Side-chain chemistry of a minibinder against a Nocardioides peptidase M41 domain-containing protein

A protein surface that interleaves hydrocarbon with charge sets a binder two tasks at once: to cover the nonpolar groups, and to leave the charged ones either paired or within reach of water. The site considered here, on a peptidase M41 domain-containing protein from Nocardioides, was of this kind, with leucine, valine, proline and phenylalanine lying among arginines and acidic residues. All structures and binding effects described here were computed, and none was measured.

The target sequence, possibly one domain of the protein, was: MTSEGSIEKGRFVGERGPVPISPATAHHEAGHAMACEHFGLGWVIHAPNDEENFMGQTQPVRLGPPLEGFTLEDAVVIAMSGWAAECHHLGNWEDPYVREGAEHDFIELDALDEERRDPVTERAKALVDVEWKRVKEIADDMLRRFG

The starting design, a 65-residue minibinder, was: MERDEDGGKRRVRVQAVLPDDVTGREYVKEAEIEIDEDMDEEEAEAKIGYAALQLALMILAELSQ

This is the structural model for those sequences.
């Protein structure tokens, strides 16, 4: 579709379930998706699965040529951007409840040596802040579809 | 066995290389996936890229152990 002039970077898969997703969850997944876009990756956000996990799942998708210049730290930024977007939405970087819900993101942060973790976390927060309009667009779309 | 005529599929080796520019280390993971012989080229490329990215995420998960 050329009106869009480019390949659609992301999409939602699945149908609205019986339990609507929360705005916090939508912003969490939108953070992952926005970060994917930042690094030139597409994304797919799946509807929640009642049998396994009620949270949405963002899966990065590569578009076009082989992924060049994508590093270990970049992968961690994508992971932390979910947590960062949720915190930004709630207006509190120190929310222990958000931290607990983002355990997967923080586990991925452990792939880095300890001294590198705070700087990469700050990268994710800064990225979310700069791209907040895009995070909100994706989150609003997710809420329309699964909310 | 390189090509599988059963079902009109071929096997493709996919490799993810995830460099860490700070330490100079590279992490590599490989897998094989099946691609339908008649699959659209764009779809096939996307499937290969998806597999490569999933391998990169597996590297991240292993390193966080």
């Amino acid at each position: 579709m050329t009106s869009e002039g480019s390949i659609e970077k992301g999409r939602f898969v699945g149908e609205r379930g019986p339990v609507p997703i929360s705005p916090a969850t939508a912003h969490h997944e939108a953070g992952h998706a926005m970060a994917c876009e930042h690094f030139g990756l597409g994304w797919v956000i799946h509807a929640p699965n009642d049998e396994e996990n009620f949270m949405g799942q963002t899966q990065p998708v590569r578009l076009g040529p082989p992924l060049e210049g994508f590093t270990l730290e970049d992968a961690v930024v994508i992971a932390m951007s979910g947590w960062a977007a949720e915190c930004h939405h709630l207006g509190n970087w120190e929310d222990p409840y958000v931290r607990e819900g983002a355990e997967h993101d923080f586990i991925e942060l452990d792939a880095l040596d300890e001294e590198r973790r705070d700087p990469v976390t700050e990268r994710a927060k800064a990225l979310v802040d700069v791209e907040w309009k895009r995070v909100k667009e994706i989150a609003d779309d997710m809420l329309r579809r699964f909310g | 066995m390189e090509r599988d005529e059963d079902g009109g599929k071929r096997r493709v080796r996919v490799q993810a290389v995830l460099p860490d520019d700070v330490t100079g280390r590279e992490y590599v993971k490989e897998a094989e996936i099946e691609i339908d012989e008649d699959m659209d080229e764009e779809e096939a490329e996307a499937k290969i890229g998806y597999a490569a990215l999933q391998l990169a995420l597996m590297i991240l998960a292993e390193l966080s152990q």

The binder approached the site with its first strand, the loop after it, and a helix. Each variant was made from the incumbent, the best design up to that point, and compared with it. Edits always refer to binder residues.

When Glu42Ile and Leu60Tyr were assessed together, the binder was predicted to underperform the incumbent. On its helix, Glu42 had only grazed target Ile7, whereas Leu60 had nestled among target Ala75, Val76, Glu108 and Ala111. The variant could not be placed reliably. A rigid phenol may have been too bulky for that space, although the edits were not separated.

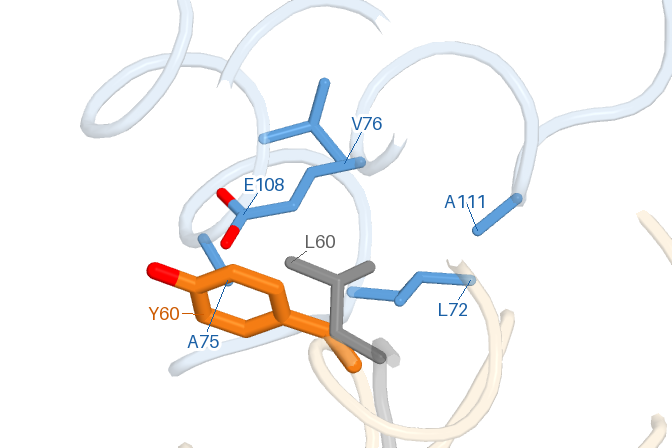
Leu60Tyr beside target Ala75, Val76, Glu108 and Ala111, with the old side chain in gray, the new one in orange and target residues in blue. Here and below, any dashes link polar atoms that lie close in one sampled model; the text follows the consensus of the predictions, so the two can differ.

Following Ser64Ala, predicted binding was reduced. Ser64, near the end of the binder's helix, had rested against target Ile107 and Asp110. Removing its hydroxyl left the binding mode uncertain, a result that the original contacts did not readily explain.

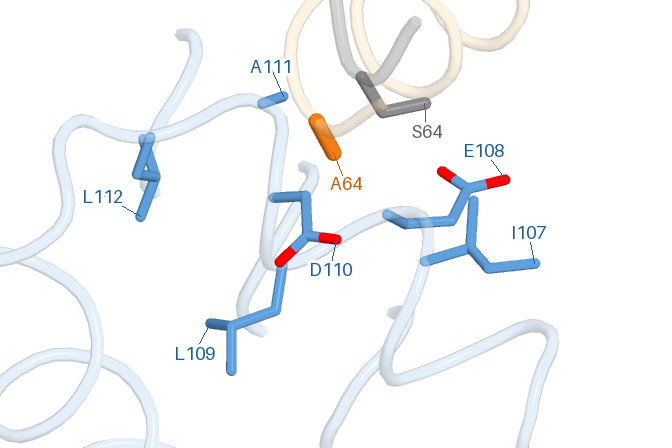
Ser64Ala, overlaid on the incumbent's pose, near target Ile107, Asp110 and Ala111.

With Asp20Tyr, predicted binding came out weaker than the incumbent's. Asp20, on the binder's first strand, had lain against target Leu72 and formed a salt bridge with target Arg116. No dependable complex emerged, plausibly because a neutral ring could not replace that charge pairing.

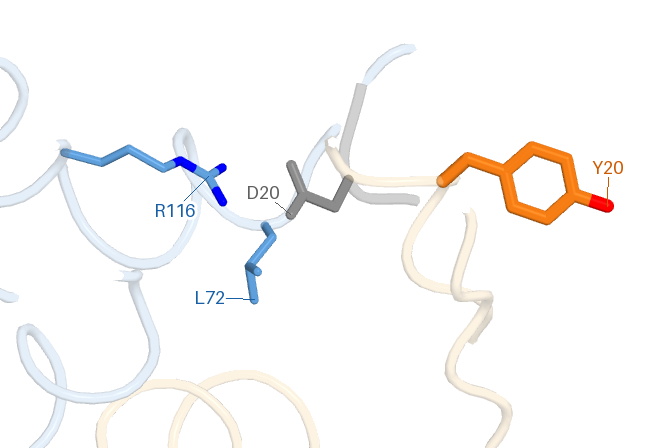
Asp20Tyr, overlaid on the incumbent's pose, with target Leu72 and Arg116.

Assessment of Tyr27Glu with Leu53Ala predicted a binder inferior to the incumbent. Tyr27, on the second strand, had merely brushed target Leu72, while the helical Leu53 had covered target Leu41, Pro60 and Val61. The variant's placement was unresolved. A methyl group would leave much of that nonpolar patch bare, though the new charge may also have mattered.

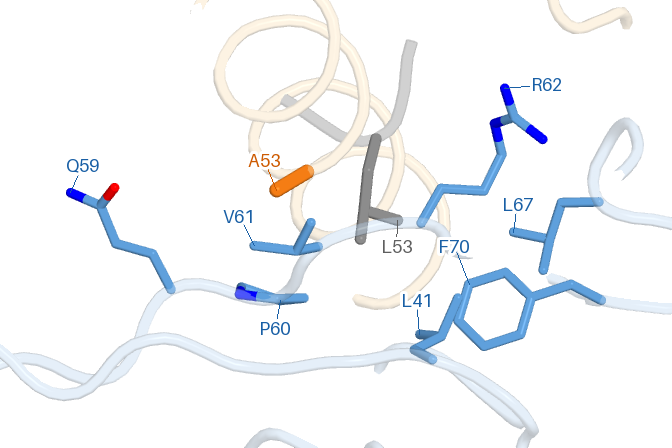
Leu53Ala, overlaid on the incumbent's pose, facing target Leu41, Pro60 and Val61.

After Tyr50Ala, Leu63Ala and Ser64Ala, modelled binding declined. Along the binder's helix, Tyr50 had hydrogen-bonded to target Gln59 and lain against it and Val61, Leu63 had met target Leu72 and Ala111, and Ser64 had met target Ile107 and Asp110. Trimming all three probably removed too much contact surface, and no trustworthy arrangement was found.

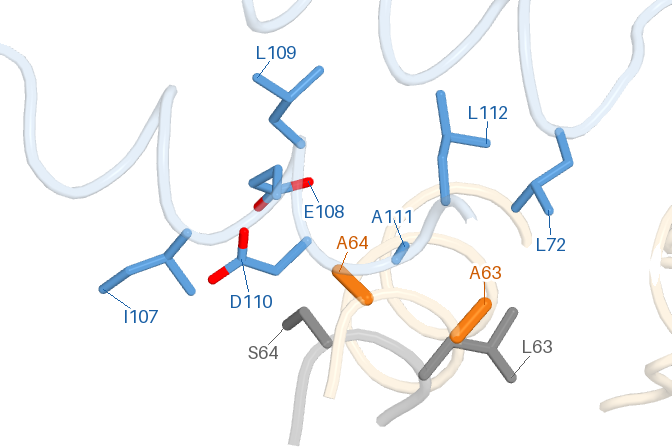
Ser64Ala and Leu63Ala, overlaid on the incumbent's pose, near target Leu72, Ile107, Asp110 and Ala111.

With Leu18Ile and Leu63Phe, the computed binding was weaker than the incumbent's. Leu18, on the first strand, had fitted against target Phe70, Thr71 and Leu72, and the helical Leu63 had reached Leu72 as well. Both replacements remained hydrophobic, yet the docking became indefinite, which suggested that shape mattered at one or both positions.

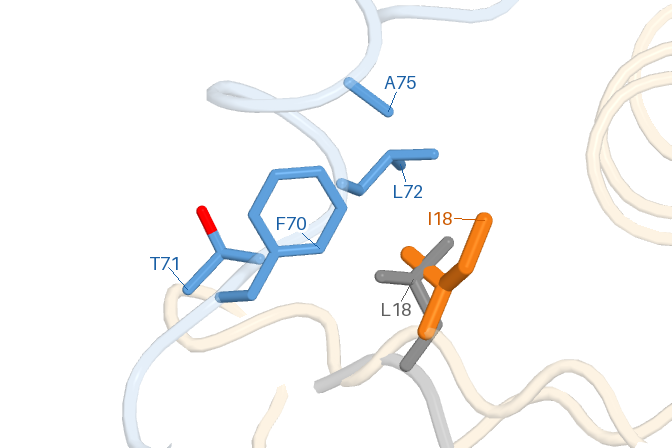
Leu18Ile alongside target Phe70, Thr71 and Leu72.

When Leu60Trp was assessed alone, the binder was expected to fall short of the incumbent. The model offered no credible position for it. As with the earlier tyrosine, a large flat ring may have been unable to enter the space that leucine had filled between target Ala75, Val76, Glu108 and Ala111.

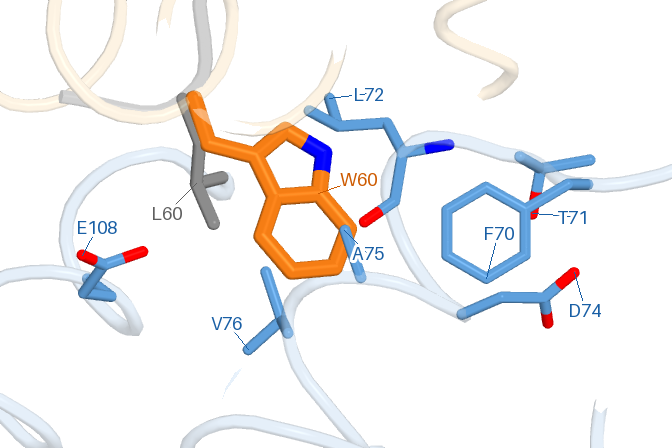
Leu60Trp, overlaid on the incumbent's pose, among target Leu72, Ala75, Val76 and Glu108.

Following Pro19Ala, Val22Ala and Glu42Arg, predicted binding was diminished. The binder's Pro19 had touched target Thr71 and shared a backbone hydrogen bond with target Leu72, and Val22, in the adjoining loop, had leaned on target Arg116. The variant had no well-defined orientation. Losing proline's rigidity or valine's bulk could have been responsible, as could the charge reversal near target Ile7.

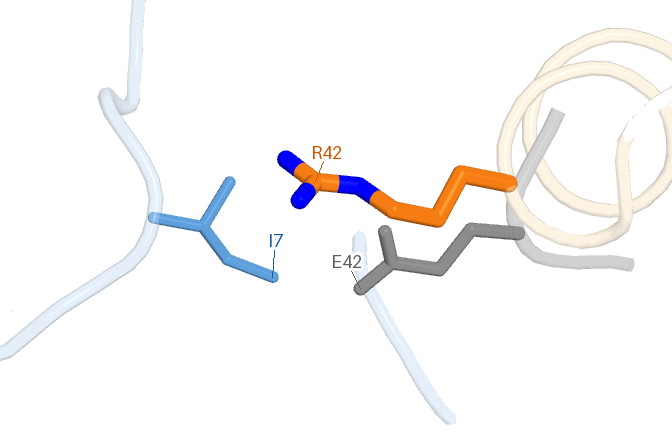
Glu42Arg, overlaid on the incumbent's pose, near target Ile7.

With Leu57Met, predicted binding came out stronger than the incumbent's. The helical Leu57 had packed against target Pro60, which methionine only skimmed, so the contacts did not account for the gain. An unbranched, flexible chain may simply have been easier to accommodate. This variant became the incumbent.

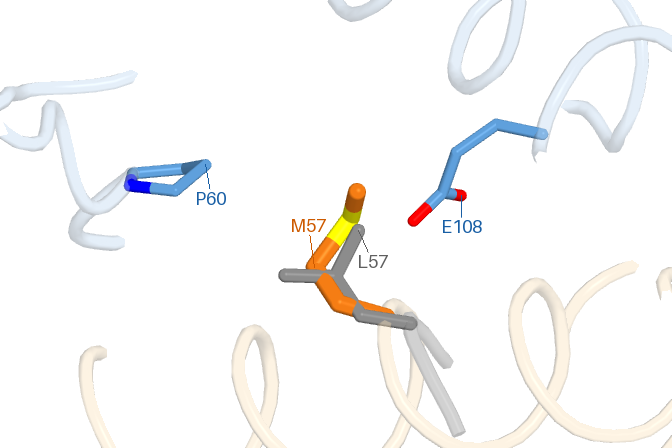
Leu57Met with target Pro60 and Glu108.

When Ala46Ile, Leu53Tyr and Ala56Leu were assessed together, the binder was predicted to outperform the incumbent by a wide margin. All three enlarged side chains on the helix. Ala46 had scarcely reached target Arg62, whereas isoleucine lay against target Arg11. Tyr53 kept leucine's contacts with target Leu41 and Pro60, though not Val61, and Leu56 brushed target Phe70 where alanine had made no lasting contact. Elsewhere, binder Ser64 gained contact with target Asp110, and binder Leu60 lost target Ala75. Fuller coverage of the surface was a plausible cause, but no single edit could be credited. All three were carried forward.

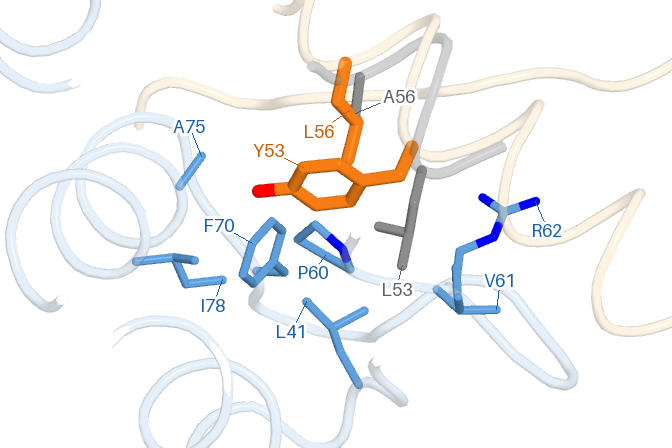
Leu53Tyr and Ala56Leu near target Leu41, Pro60, Val61 and Phe70.

After Pro19Glu, Met57Ala and Leu60Glu, modelled binding fell sharply. In the incumbent, Pro19 had adjoined target Phe70 and bonded to the Leu72 backbone, Met57 had grazed target Glu108, and Leu60 had pressed on Glu108 and Ala111. No convincing complex was obtained. A carboxylate at binder position 60 would face the acidic Glu108, making repulsion one likely contributor.

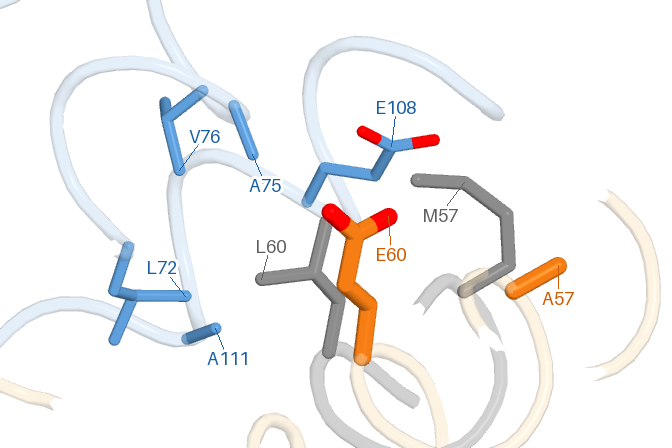
Leu60Glu and Met57Ala near target Ala75, Glu108 and Ala111.

With Leu18Phe, Glu45Gln and Ala52Phe, computed binding was far weaker than the incumbent's. Phe18 retained target Phe70 but gave up Thr71 and Leu72. On the helix, Glu45 had contacted target Leu63 and hydrogen-bonded to the target's Gly64 backbone, whereas glutamine only skimmed target Val61. Phe52 lost alanine's contact with target Arg62. Binder Leu56 gained target Ala75, but binder Tyr53 left target Leu41. The larger rings thus made fewer contacts, suggesting a poor steric fit.

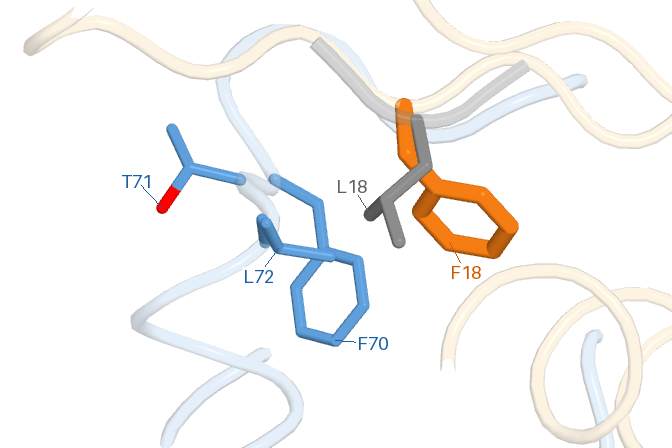
Leu18Phe beside target Phe70, Thr71 and Leu72.

Assessment of Asp21Leu, Tyr50Ile and Leu63Trp predicted a binder far inferior to the incumbent. The loop residue Asp21 had lightly touched target Thr71. Tyr50 had lain on target Val44, Gln59 and Val61 while hydrogen-bonding to target His46, and binder Leu63 had met target Leu72 and Ala111. The variant's location was uncertain. Isoleucine could not supply the side-chain hydrogen bond, and tryptophan may have crowded its neighbours.

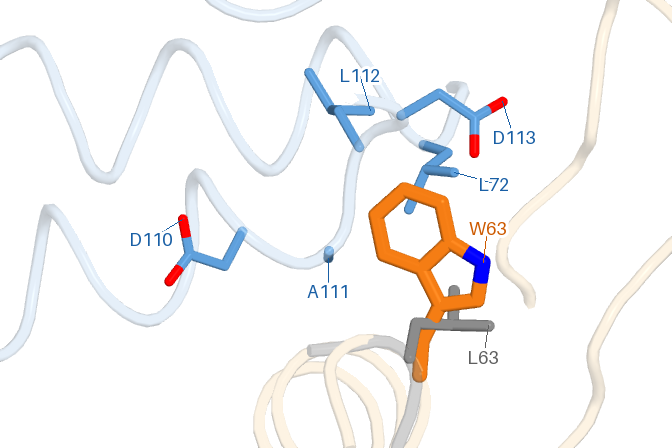
Leu63Trp, overlaid on the incumbent's pose, near target Leu72, Asp110 and Ala111.

Following Gly8Glu and Ser64Ala, predicted binding was enhanced. Loop position 8 made no persistent target contact as either residue, and Ala64 kept target Asp110 while losing Ile107, so the contacts offered no explanation. Because Ser64Ala alone had been unfavorable in the starting design, the difference may have lain in Glu8 or in the remodelled helix. Both edits entered the incumbent.

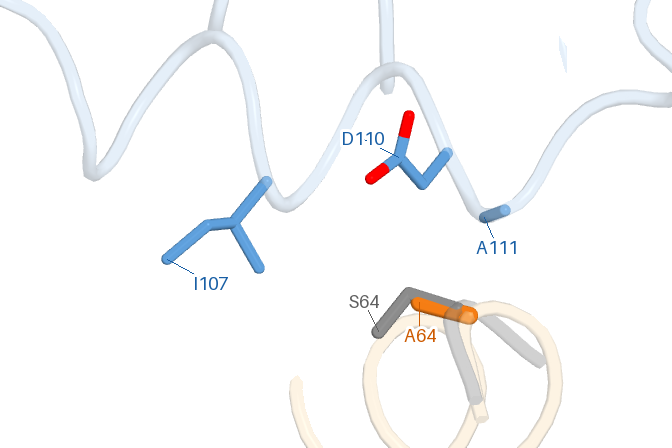
Ser64Ala with target Ile107, Asp110 and Ala111.

With Ala52Gly, predicted binding came out weaker than the incumbent's. The helical alanine had rested on target Arg62, and glycine made no stable contact. The backbone hydrogen bonds from binder Gln15 and Gly49 to Arg62 also vanished, as did the contact of binder Tyr53 with target Phe70. The methyl group may have steadied both the helix and the neighbouring target loop.

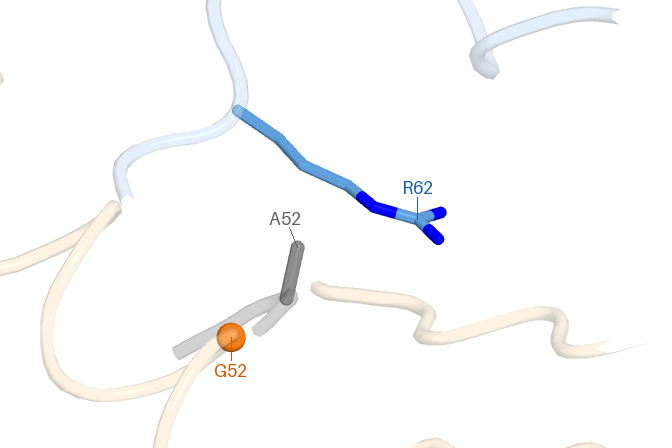
Ala52Gly next to target Arg62.

When Leu63Ala was assessed alone, the binder was expected to underperform the incumbent. Alanine still met target Leu72 and Ala111, but the binder shifted. Its Tyr53 gained target Gln59, while its Gln15, Gly49 and Ala52 lost their interactions with target Arg62. Leucine may therefore have served as a spacer that held the rest of the helix in register.

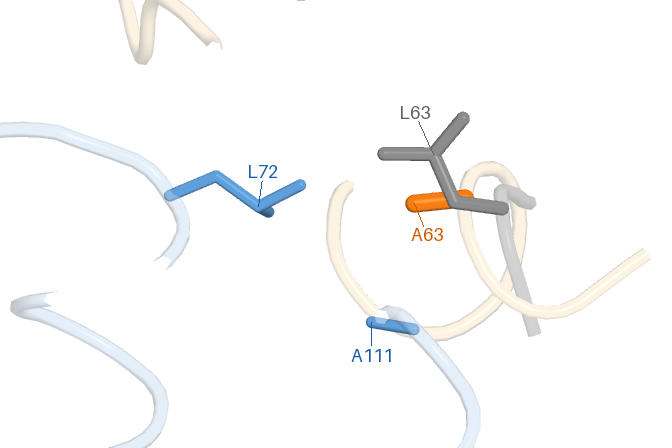
Leu63Ala facing target Leu72 and Ala111.

After Tyr50Ser, Leu56Phe and Ala64Glu, modelled binding was greatly reduced. Ser50 preserved the hydrogen bond to target Gln59 but not the ring's packing, and Phe56 met target Phe70 as leucine had. Glu64 brought a like charge close to target Asp110, a probable source of repulsion. Although binder Leu18 gained target Ala75, binder Gly49 and Ala52 disengaged from target Arg62, and binder Tyr53 from target Leu41.

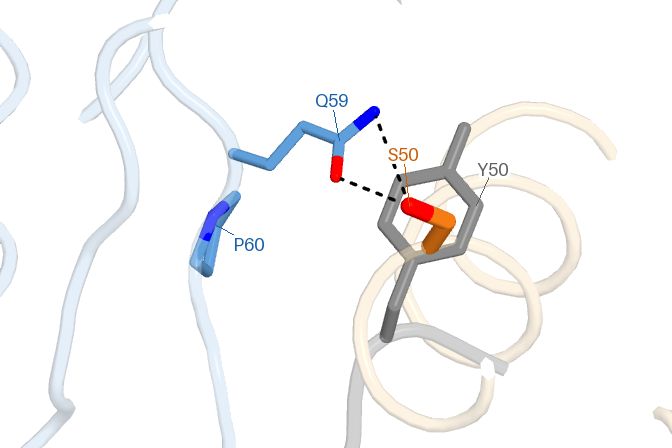
Tyr50Ser beside target Gln59 and Pro60.

With Asp20Tyr, Ala52Gly and Tyr53Phe, computed binding was much weaker than the incumbent's, and no reliable geometry emerged. The edits removed the carboxylate paired with target Arg116, the methyl against target Arg62, and the hydroxyl of the ring covering target Leu41, Pro60 and Phe70. The first two had each been unfavorable alone, so the hydroxyl's role remained unknown.

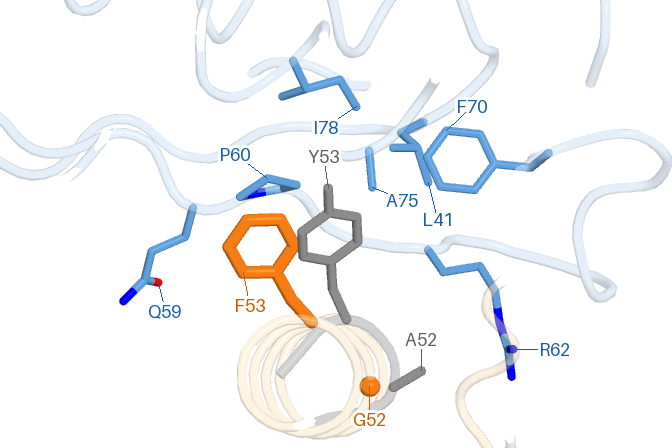
Tyr53Phe and Ala52Gly, overlaid on the incumbent's pose, near target Leu41, Pro60, Arg62 and Phe70.

The best design overall carried Gly8Glu, Ala46Ile, Leu53Tyr, Ala56Leu, Leu57Met and Ser64Ala. It was predicted to bind far better than the starting design, and its interface was modelled with confidence.

Its sequence was: MERDEDGEKRRVRVQAVLPDDVTGREYVKEAEIEIDEDMDEEEAEIKIGYAAYQLLMMILAELAQ

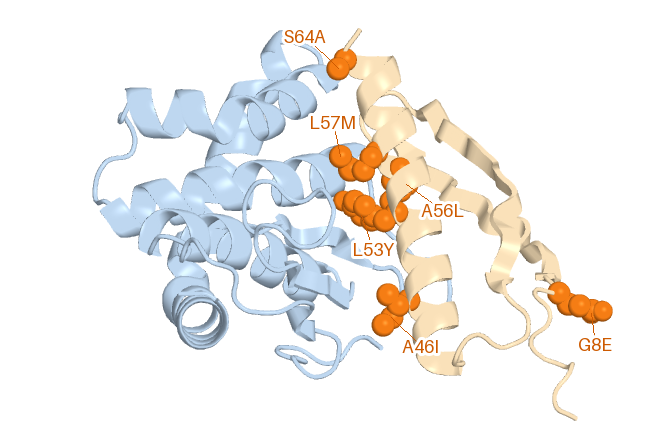
The final complex, with the target in pale blue, the binder in pale orange and the side chains changed from the start as orange spheres.

On the binder's strand and loop, the predictions favored Leu18 against target Phe70, Thr71 and Leu72, Pro19 bonded to the Leu72 backbone, and an acidic residue at position 20 paired with target Arg116, with Val22 alongside. On the helix, they favored Tyr50 at target Gln59 and Tyr53 over target Leu41, Pro60 and Phe70. Binder Ile46 against target Arg11 and binder Leu56 against target Phe70 were supported only jointly with Tyr53, while methionine was preferred to leucine at position 57 on its own. Target Arg62 was best met by a small alanine at binder position 52 and by backbone hydrogen bonds from binder Gln15 and Gly49. Leucines suited binder positions 60 and 63, around target Ala111.

The predictions disfavored tyrosine at binder position 20, glycine at 52, tryptophan at 60 and alanine at 63. Less certainly, because the edits came in combination, they also argued against aromatic rings at 18, 52 and 63, the loss of the ring at 50, and acidic side chains at 60 and 64, beside the target's Glu108 and Asp110.